Designing a minibinder against a DUF6879 protein

The surface to cover on this DUF6879 domain-containing protein from Micromonosporaceae comprises a proline-rich loop with exposed backbone, a neighboring helix face, and the C-terminal region.

Target sequence: MQMGELQRRLSTAARSVFRLETLTAYNAAGEVDLLRDFHAGRPLPPRTPETDPWLRMVADSVQAGTRWSRVHVLHRPLSDYLRFELLGYHGNVAAGEDVRIADRATAPEALGALRQDFWLLDDEFGVIIEYDGEGRRLAMEPTRDVGSLIEQRDLAMTHSIPLRDYLPTVQDELRRSW

Starting binder, 65 residues: MELEEFLKSADPDDKFDFNLELHEKLYEAYEANPNISEEEAERFYQEAIKEVMEKMEKRKKEEKQ

Predicted complex (target, then binder):
């Protein structure tokens, strides 16, 4: 499956879109300049539907009545990439996405099984995403056999909290370490 | 204080806190005014940068005491 086909399916999903993220770092070509600025401590521009076509797609879909949610299953200490990604999630939340964090330490046995990245659309269509050891996307595998993806989504959601509630807990821990 | 001076003295954790506090402030403002003009958003962005830098410098000073 190609990225253009994925974006078409995401934009036309009628009821729900869910993303599971399980990696500590992703290697996306479009993030190189932003990551450089982030590491320098420079203020990053806000991501909005007016400046980010992806967020425009999300906002339009949410306005049409589709529920968007995402869980990132992560562990501490947070990598530099995860710090960058948590910052960027403010834009997703503002576009209407329910962004949630599942910290592996809170339920190690349950969350230990969640090692597969995927999209789940309308509980009917899935896209399993394969990555290499450096976080580069290798493949996107479409499937209509979504039973396992639904179970993984429900497990992730059960052990997740909203981003807004997660960020204060991370900042307290980071200040103790700093 | 100028941004470049702040960045020279900031450690990595200060840099993360700066961007996090800045983004929380910016997105709260967008939520309150979703029709903000591009020009008004830019002015608020520059003001927010200064406010967060000053807040962080004040907090660091108090922690040393």
């Amino acid at each position: 499956m190609q990225m253009g086909e994925l974006q078409r399916r995401l934009s036309t999903a009628a009821r729900s879109v869910f993303r599971l993220e399980t990696l500590t770092a992703y290697n996306a070509a479009g993030e190189v300049d932003l990551l450089r600025d982030f590491h320098a401590g420079r203020p990053l521009p806000p991501r909005t539907p007016e400046t980010d076509p992806w967020l425009r797609m999300v906002a339009d879909s949410v306005q049409a009545g589709t529920r968007w949610s995402r869980v990132h299953v992560l562990h501490r200490p947070l990598s530099d990439y995860l710090r960058f990604e948590l910052l960027g999630y403010h834009g997703n939340v503002a576009a209407g996405e329910d962004v949630r964090i599942a910290d592996r330490a809170t339920a190690p046995e349950a969350l230990g099984a969640l090692r597969q990245d995927f999209w789940l659309l309308d509980d009917e269509f899935g896209v399993i995403i394969e990555y290499d050891g450096e976080g580069r996307r290798l493949a996107m595998e479409p499937t209509r056999d979504v039973g396992s993806l639904i179970e993984q989504r429900d497990l992730a959601m059960t052990h997740s909290i909203p981003l807004r509630d997660y960020l204060p807990t991370v900042q307290d821990e980071l200040r103790r370490s700093w | 204080m100028e941004l470049e001076e702040f960045l020279k003295s900031a450690d990595p954790d200060d840099k993360f806190d700066f961007n996090l506090e800045l983004h929380e402030k910016l997105y709260e403002a967008y939520e309150a005014n979703p029709n903000i003009s591009e020009e008004e958003a830019e002015r608020f962005y520059q003001e927010a940068i200064k406010e967060v830098m000053e807040k962080m410098e004040k907090r660091k000073k108090e922690e040393k005491q």

The binder's second helix makes most of the contacts, with the first and third reaching in alongside. Every structure here, like every gain or loss, is a computational estimate rather than a measurement. Each step mutates the current lead, initially the starting binder.

Step 1 changes asparagine 19 to serine, glutamate 21 to asparagine and tyrosine 27 to threonine, all in helix 2. Asn19 and Tyr27 hydrogen-bond to the target loop's backbone, while Glu21 grazes target Gln171. Predicted recognition is far poorer, with no reliable placement. The shorter side chains may not reach the loop, though no single mutation can be blamed.

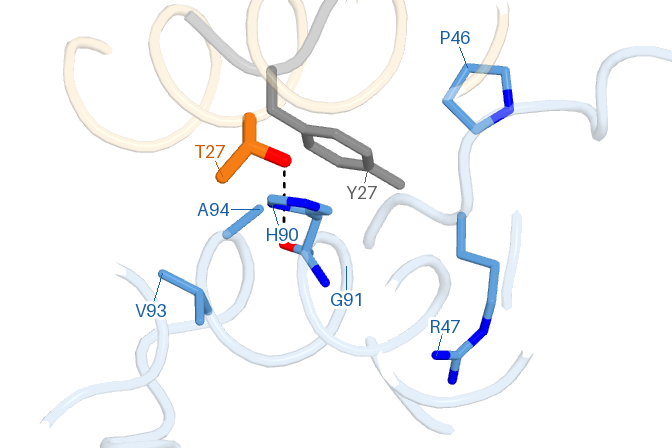
Tyrosine 27 to threonine near target Pro46 and His90, with the old side chain gray, the new orange and target residues blue. Dashes in these pictures mark polar contacts in a single prediction; the text goes by what most predictions agree on, which may be fewer bonds.

Step 2 changes aspartate 13 to tyrosine, lysine 15 to tyrosine and tyrosine 27 to glutamine. Asp13 pairs with target Arg83, Lys15 rests on target Ala40 and Gly41, and Tyr27 spans the target's loop and helix. The computed effect is strongly unfavorable. No dependable pose emerges; losing both a salt bridge and ring packing could be responsible.

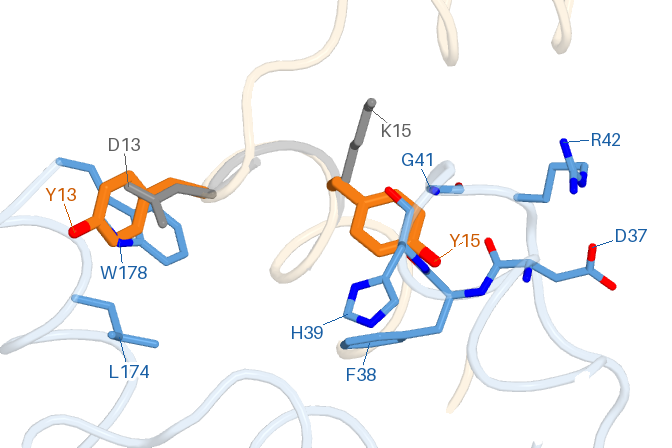
Lysine 15 and aspartate 13 to tyrosine, overlaid on the earlier pose near target Gly41 and Trp178.

Step 3 changes leucine 7 to arginine, where helix 1 lies against target Gly41 and Arg42. The variant is predicted to lower affinity. Its placement is uncertain, but a positive charge beside target Arg42 may be costly in this background.

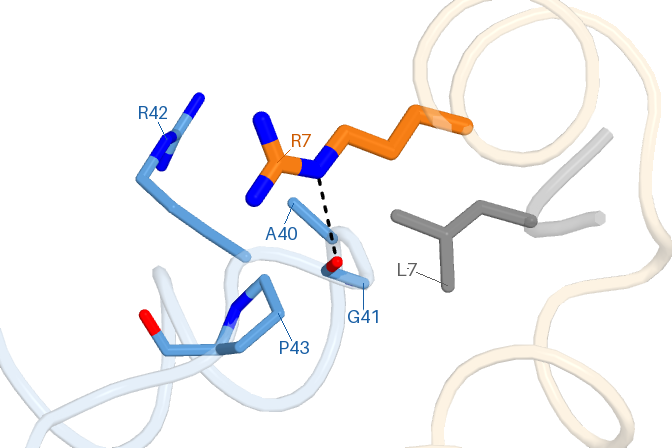
Leucine 7 to arginine beside target Gly41 and Arg42.

Step 4 changes leucine 3 to alanine, lysine 15 to arginine and leucine 20 to glycine. The originals touch target Pro43, Ala40 and Gln171, respectively. If tested, this should come out far behind the current lead. It finds no settled pose, perhaps because packing is stripped away and glycine loosens helix 2.

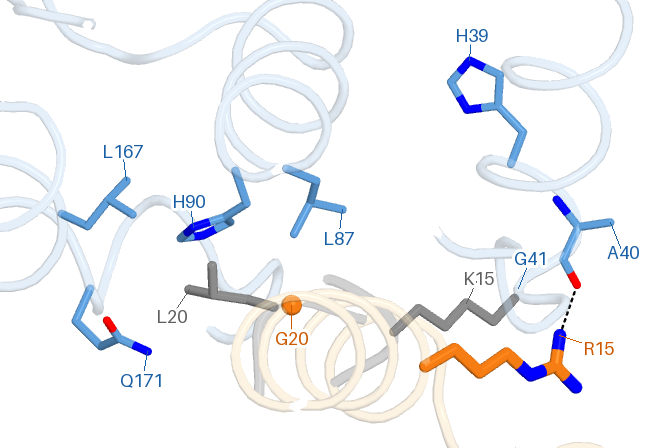
Lysine 15 to arginine and leucine 20 to glycine near target Ala40 and Gln171.

Step 5 changes glutamate 21 to tyrosine, at a position just brushing target Gln171. Modelled recognition is poorer. The pose is unresolved, and such a marginal contact doesn't explain the loss.

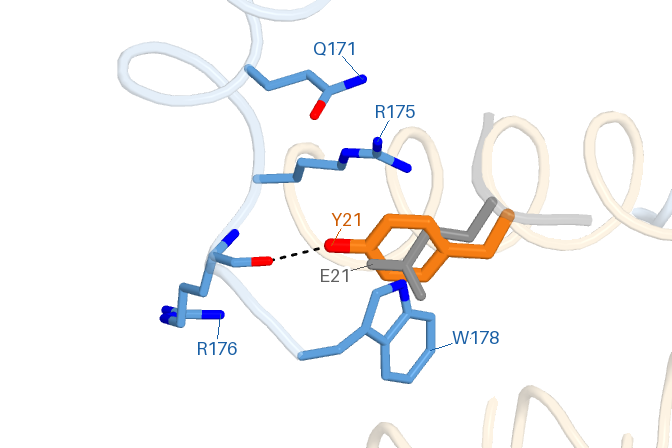
Glutamate 21 to tyrosine near target Gln171 and Arg175.

Step 6 changes aspartate 13 to tryptophan. Besides pairing with target Arg83, the aspartate hydrogen-bonds to target Trp178. The prediction is unfavorable. There is no trustworthy pose, but a bulky neutral ring presumably cannot replace that charge pairing.

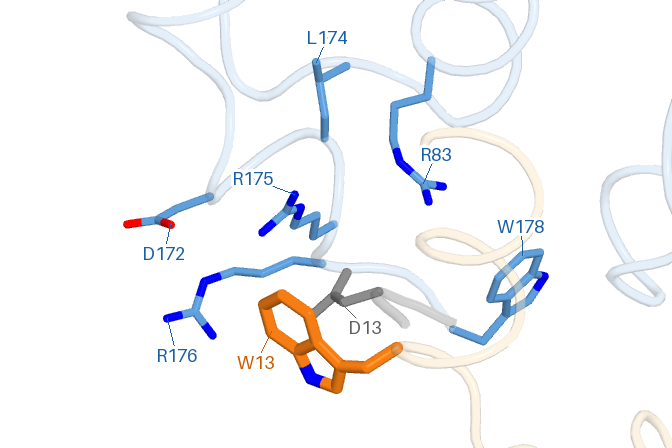
Aspartate 13 to tryptophan near target Arg83 and Trp178.

Step 7 changes glutamate 24 to alanine, where helix 2 meets target His90. This is computed to weaken binding, leaving the placement unclear. Alanine suits helices, so lost reach or charge seems a likelier cause than misfolding.

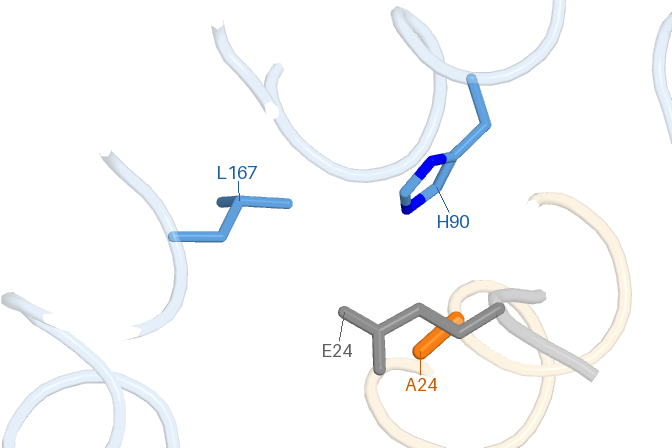
Glutamate 24 to alanine near target His90 and Leu167.

Step 8 changes lysine 15 to leucine, asparagine 19 to isoleucine and tyrosine 45 to leucine. All three contact the target loop, the latter two through hydrogen bonds. The variant is expected to trail the current lead badly. No clear pose results, plausibly because hydrocarbon side chains cannot satisfy the loop's polar backbone.

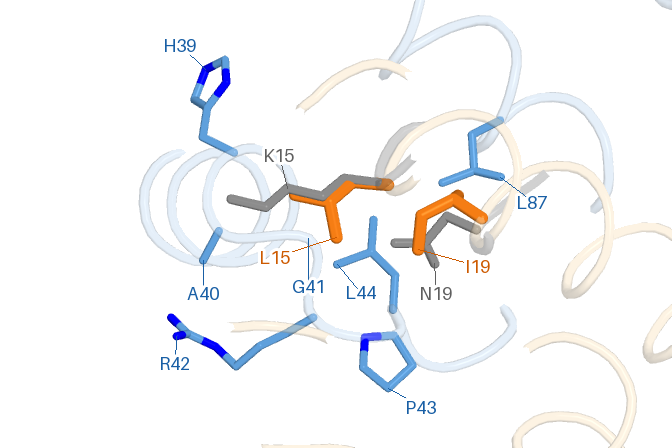
Asparagine 19 to isoleucine and lysine 15 to leucine, overlaid on the earlier pose near target Gly41 and Leu44.

Step 9 changes leucine 26 to serine, where helix 2 covers target Pro46. Predicted recognition falls sharply. Without a firm pose, the best guess is that small, polar serine leaves the proline ring uncovered.

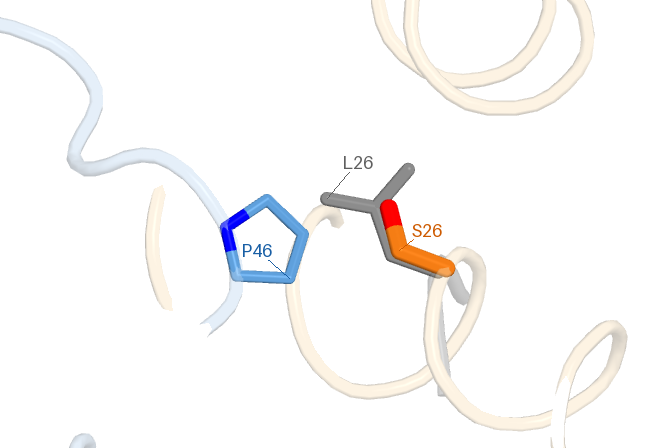
Leucine 26 to serine beside target Pro46.

Step 10 changes leucine 7 to arginine, leucine 20 to tyrosine and glutamate 63 to lysine. Leu7 touches target Gly41 and Arg42, Leu20 meets target Gln171, and Glu63 skims target Arg175. The computed effect is strongly favorable, and this becomes the current lead.

The binder shifts position. Tyr20 nestles among target Phe38, Arg83, Leu87 and Leu174, hydrogen-bonding to that arginine's backbone. Arg7 bonds to the backbone of target Ala40 despite the like charge of target Arg42, and Lys63 hardly reaches target Ser177. Binder Asp13, Phe16 and Asp17 pick up target Arg176, while Asp17 loses its salt bridge to target Arg175. Since Arg7 alone was unfavorable, Tyr20 is a plausible contributor, but its effect is not isolated.

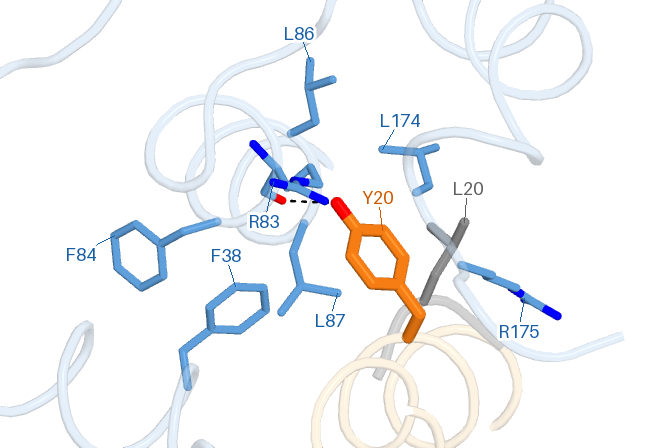
Leucine 20 to tyrosine among target Phe38, Arg83, Leu87 and Leu174.

Step 11 changes phenylalanine 16 to glycine and tyrosine 45 to leucine. Phe16 lies against target Arg83 and Arg176, while Tyr45, in helix 3, covers target Leu44 through Pro46. This should finish well behind the current lead. It cannot be placed reliably, probably reflecting the loss of two rings and the tyrosine's hydrogen bond.

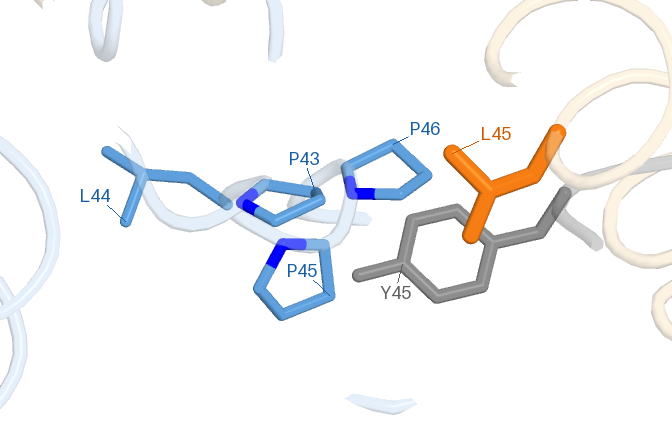
Tyrosine 45 to leucine beside target Pro43 through Pro46.

Step 12 changes phenylalanine 16 to methionine and lysine 55 to glutamate. Phe16 sits on those same arginines, and Lys55 on target Trp178. Modelled recognition is much poorer. Met16 instead meets target Phe38, His39 and Asp80, while Glu55 keeps the tryptophan contact. Binder Asp13 and Asp17 gain salt bridges to target Arg83, but Tyr20 loses target Phe38 and Arg83, which may matter more.

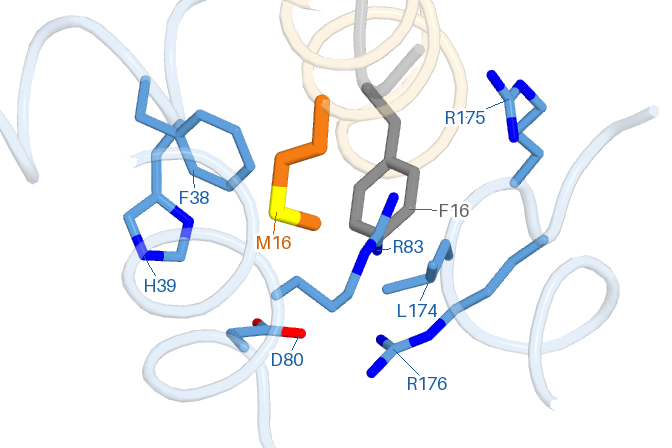
Phenylalanine 16 to methionine near target Phe38, His39 and Arg83.

Step 13 changes arginine 7 to leucine, asparagine 19 to glutamine and lysine 55 to glutamate. Arg7 and Asn19 bond to the target loop's backbone, and Lys55 touches target Trp178. Predicted affinity drops steeply. Leu7 resumes its original packing, Glu55 has no lasting contact, and Gln19 bonds to target Phe38 and Arg42 instead of Arg42 and Leu44. Binder Tyr20 loses the same contacts as before, suggesting that helix 2 sits differently.

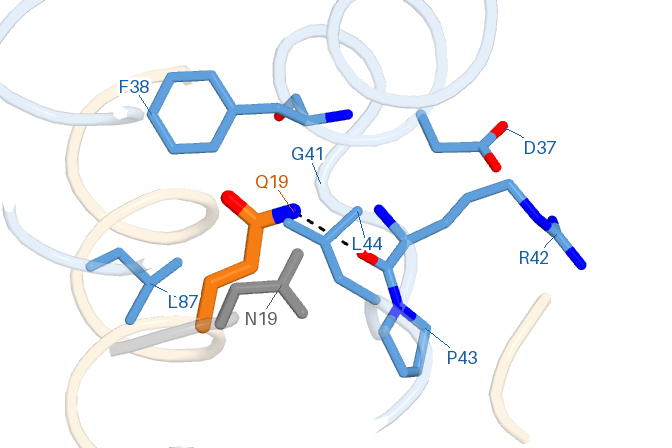
Asparagine 19 to glutamine near target Phe38, Arg42 and Leu44.

Step 14 changes tyrosine 27 to tryptophan and alanine 41 to glutamine. Tyr27 covers target His90, Gly91 and Ala94 and bonds to the backbone of target Arg47; Ala41 has no consistent partner. The prediction is favorable, and both mutations carry forward. Trp27 keeps the helix contacts without the hydrogen bond, while Gln41 brushes target Thr48 and Thr51. A broader ring may suit the shallow surface left by glycine and alanine, though either mutation could contribute.

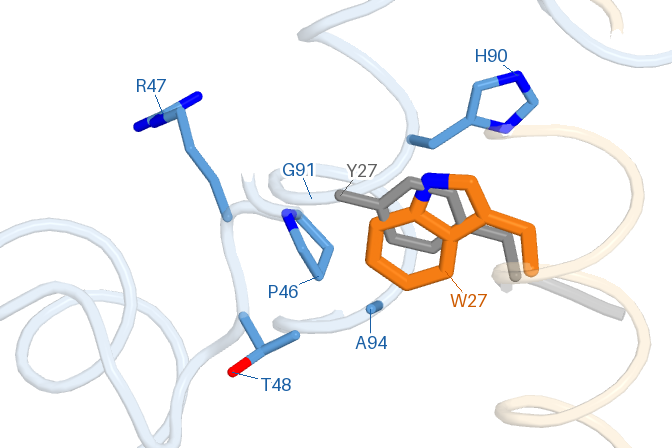
Tyrosine 27 to tryptophan near target His90, Gly91 and Ala94.

Step 15 changes aspartate 17 to asparagine. Asp17 rests on target Arg175 and hydrogen-bonds to target Arg176 and Ser177. The variant is predicted to enhance affinity and becomes the current lead. Asn17 lies against both arginines and keeps the bond to the backbone of target Arg176. Binder Tyr20 gains target Arg175, and binder Tyr30 regains target Pro46. A neutral amide, able to donate and accept hydrogen bonds, may suit this backbone better than a carboxylate does.

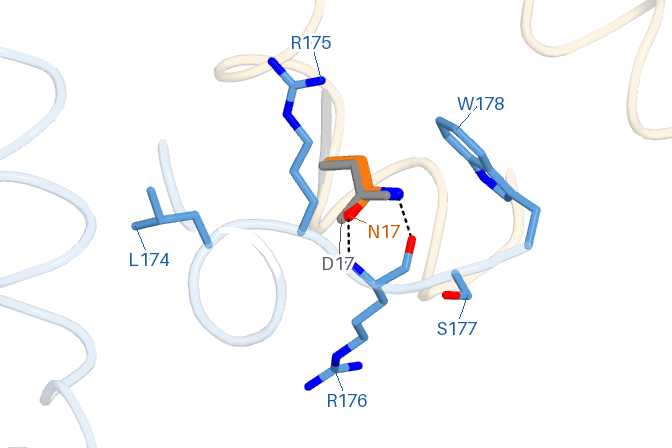
Aspartate 17 to asparagine beside target Arg175, Arg176 and Ser177.

Step 16 changes phenylalanine 16 to tyrosine, asparagine 17 to glutamate and tryptophan 27 to tyrosine. The first two touch target Arg175 and Arg176, and Trp27 covers the target helix. This is expected to land far behind the current lead. No convincing pose appears; undoing the amide and the larger ring may hurt, as may the added hydroxyl at position 16.

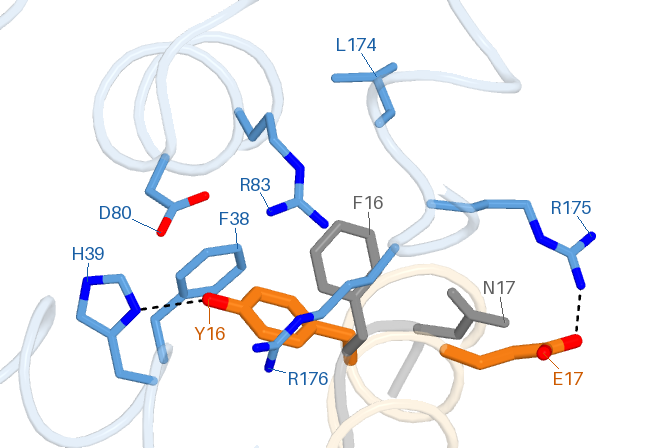
Phenylalanine 16 to tyrosine and asparagine 17 to glutamate near target Arg83, Arg175 and Arg176.

Step 17 changes lysine 15 to threonine, phenylalanine 16 to arginine and tyrosine 30 to leucine. These touch target Ala40, the arginine cluster and Pro46, respectively. Computed recognition is far poorer. Thr15 keeps its contact, Leu30 disengages, and binder Tyr20 loses its backbone bond to target Arg175. Arg16 sits beside target Arg83, so repulsion may compound the lost packing.

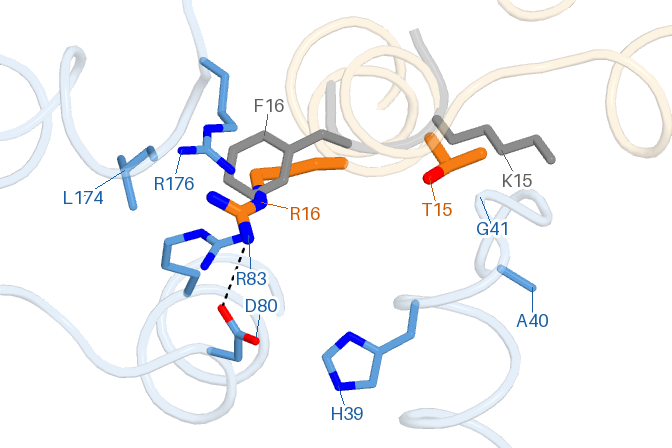
Phenylalanine 16 to arginine and lysine 15 to threonine near target Arg83 and Ala40.

The best design comes from step 15 and is predicted to be far better than the start. It carries Arg7, Asn17, Tyr20, Trp27, Gln41 and Lys63.

Final sequence: MELEEFRKSADPDDKFNFNYELHEKLWEAYEANPNISEEEQERFYQEAIKEVMEKMEKRKKEKKQ

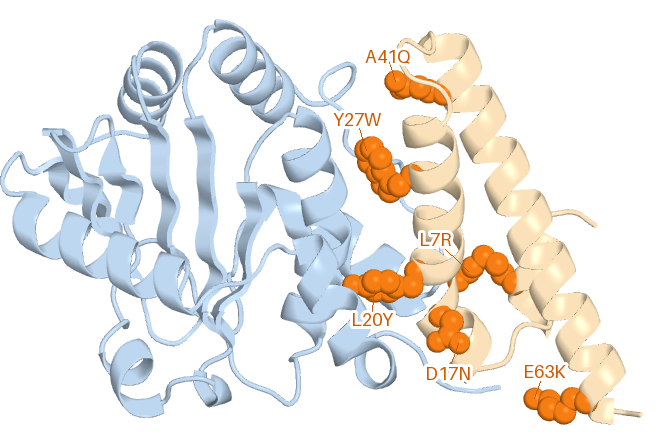
The final complex, target pale blue and binder pale orange, with side chains that differ from the start as orange spheres.

For this target, the predictions favor aromatics along binder helix 2: Phe16 against the arginines, Tyr20 between target Phe38 and Leu87, and Trp27 over target Gly91 and Ala94. Along the target loop, they favor backbone hydrogen bonding from binder Asn19, His23 and Tyr45. Those preferences rest on contacts or combined mutations. Single mutations support a neutral amide at binder position 17 and, in the starting background, hydrophobic Leu26 and acidic residues at 13, 21 and 24, which end up paired with target Arg175 or Arg176.

The predictions argue against shrinking the packing residues, replacing the loop's hydrogen-bond partners with hydrocarbons, substituting Phe16, or gaining salt bridges at the price of unseating the binder's Tyr20.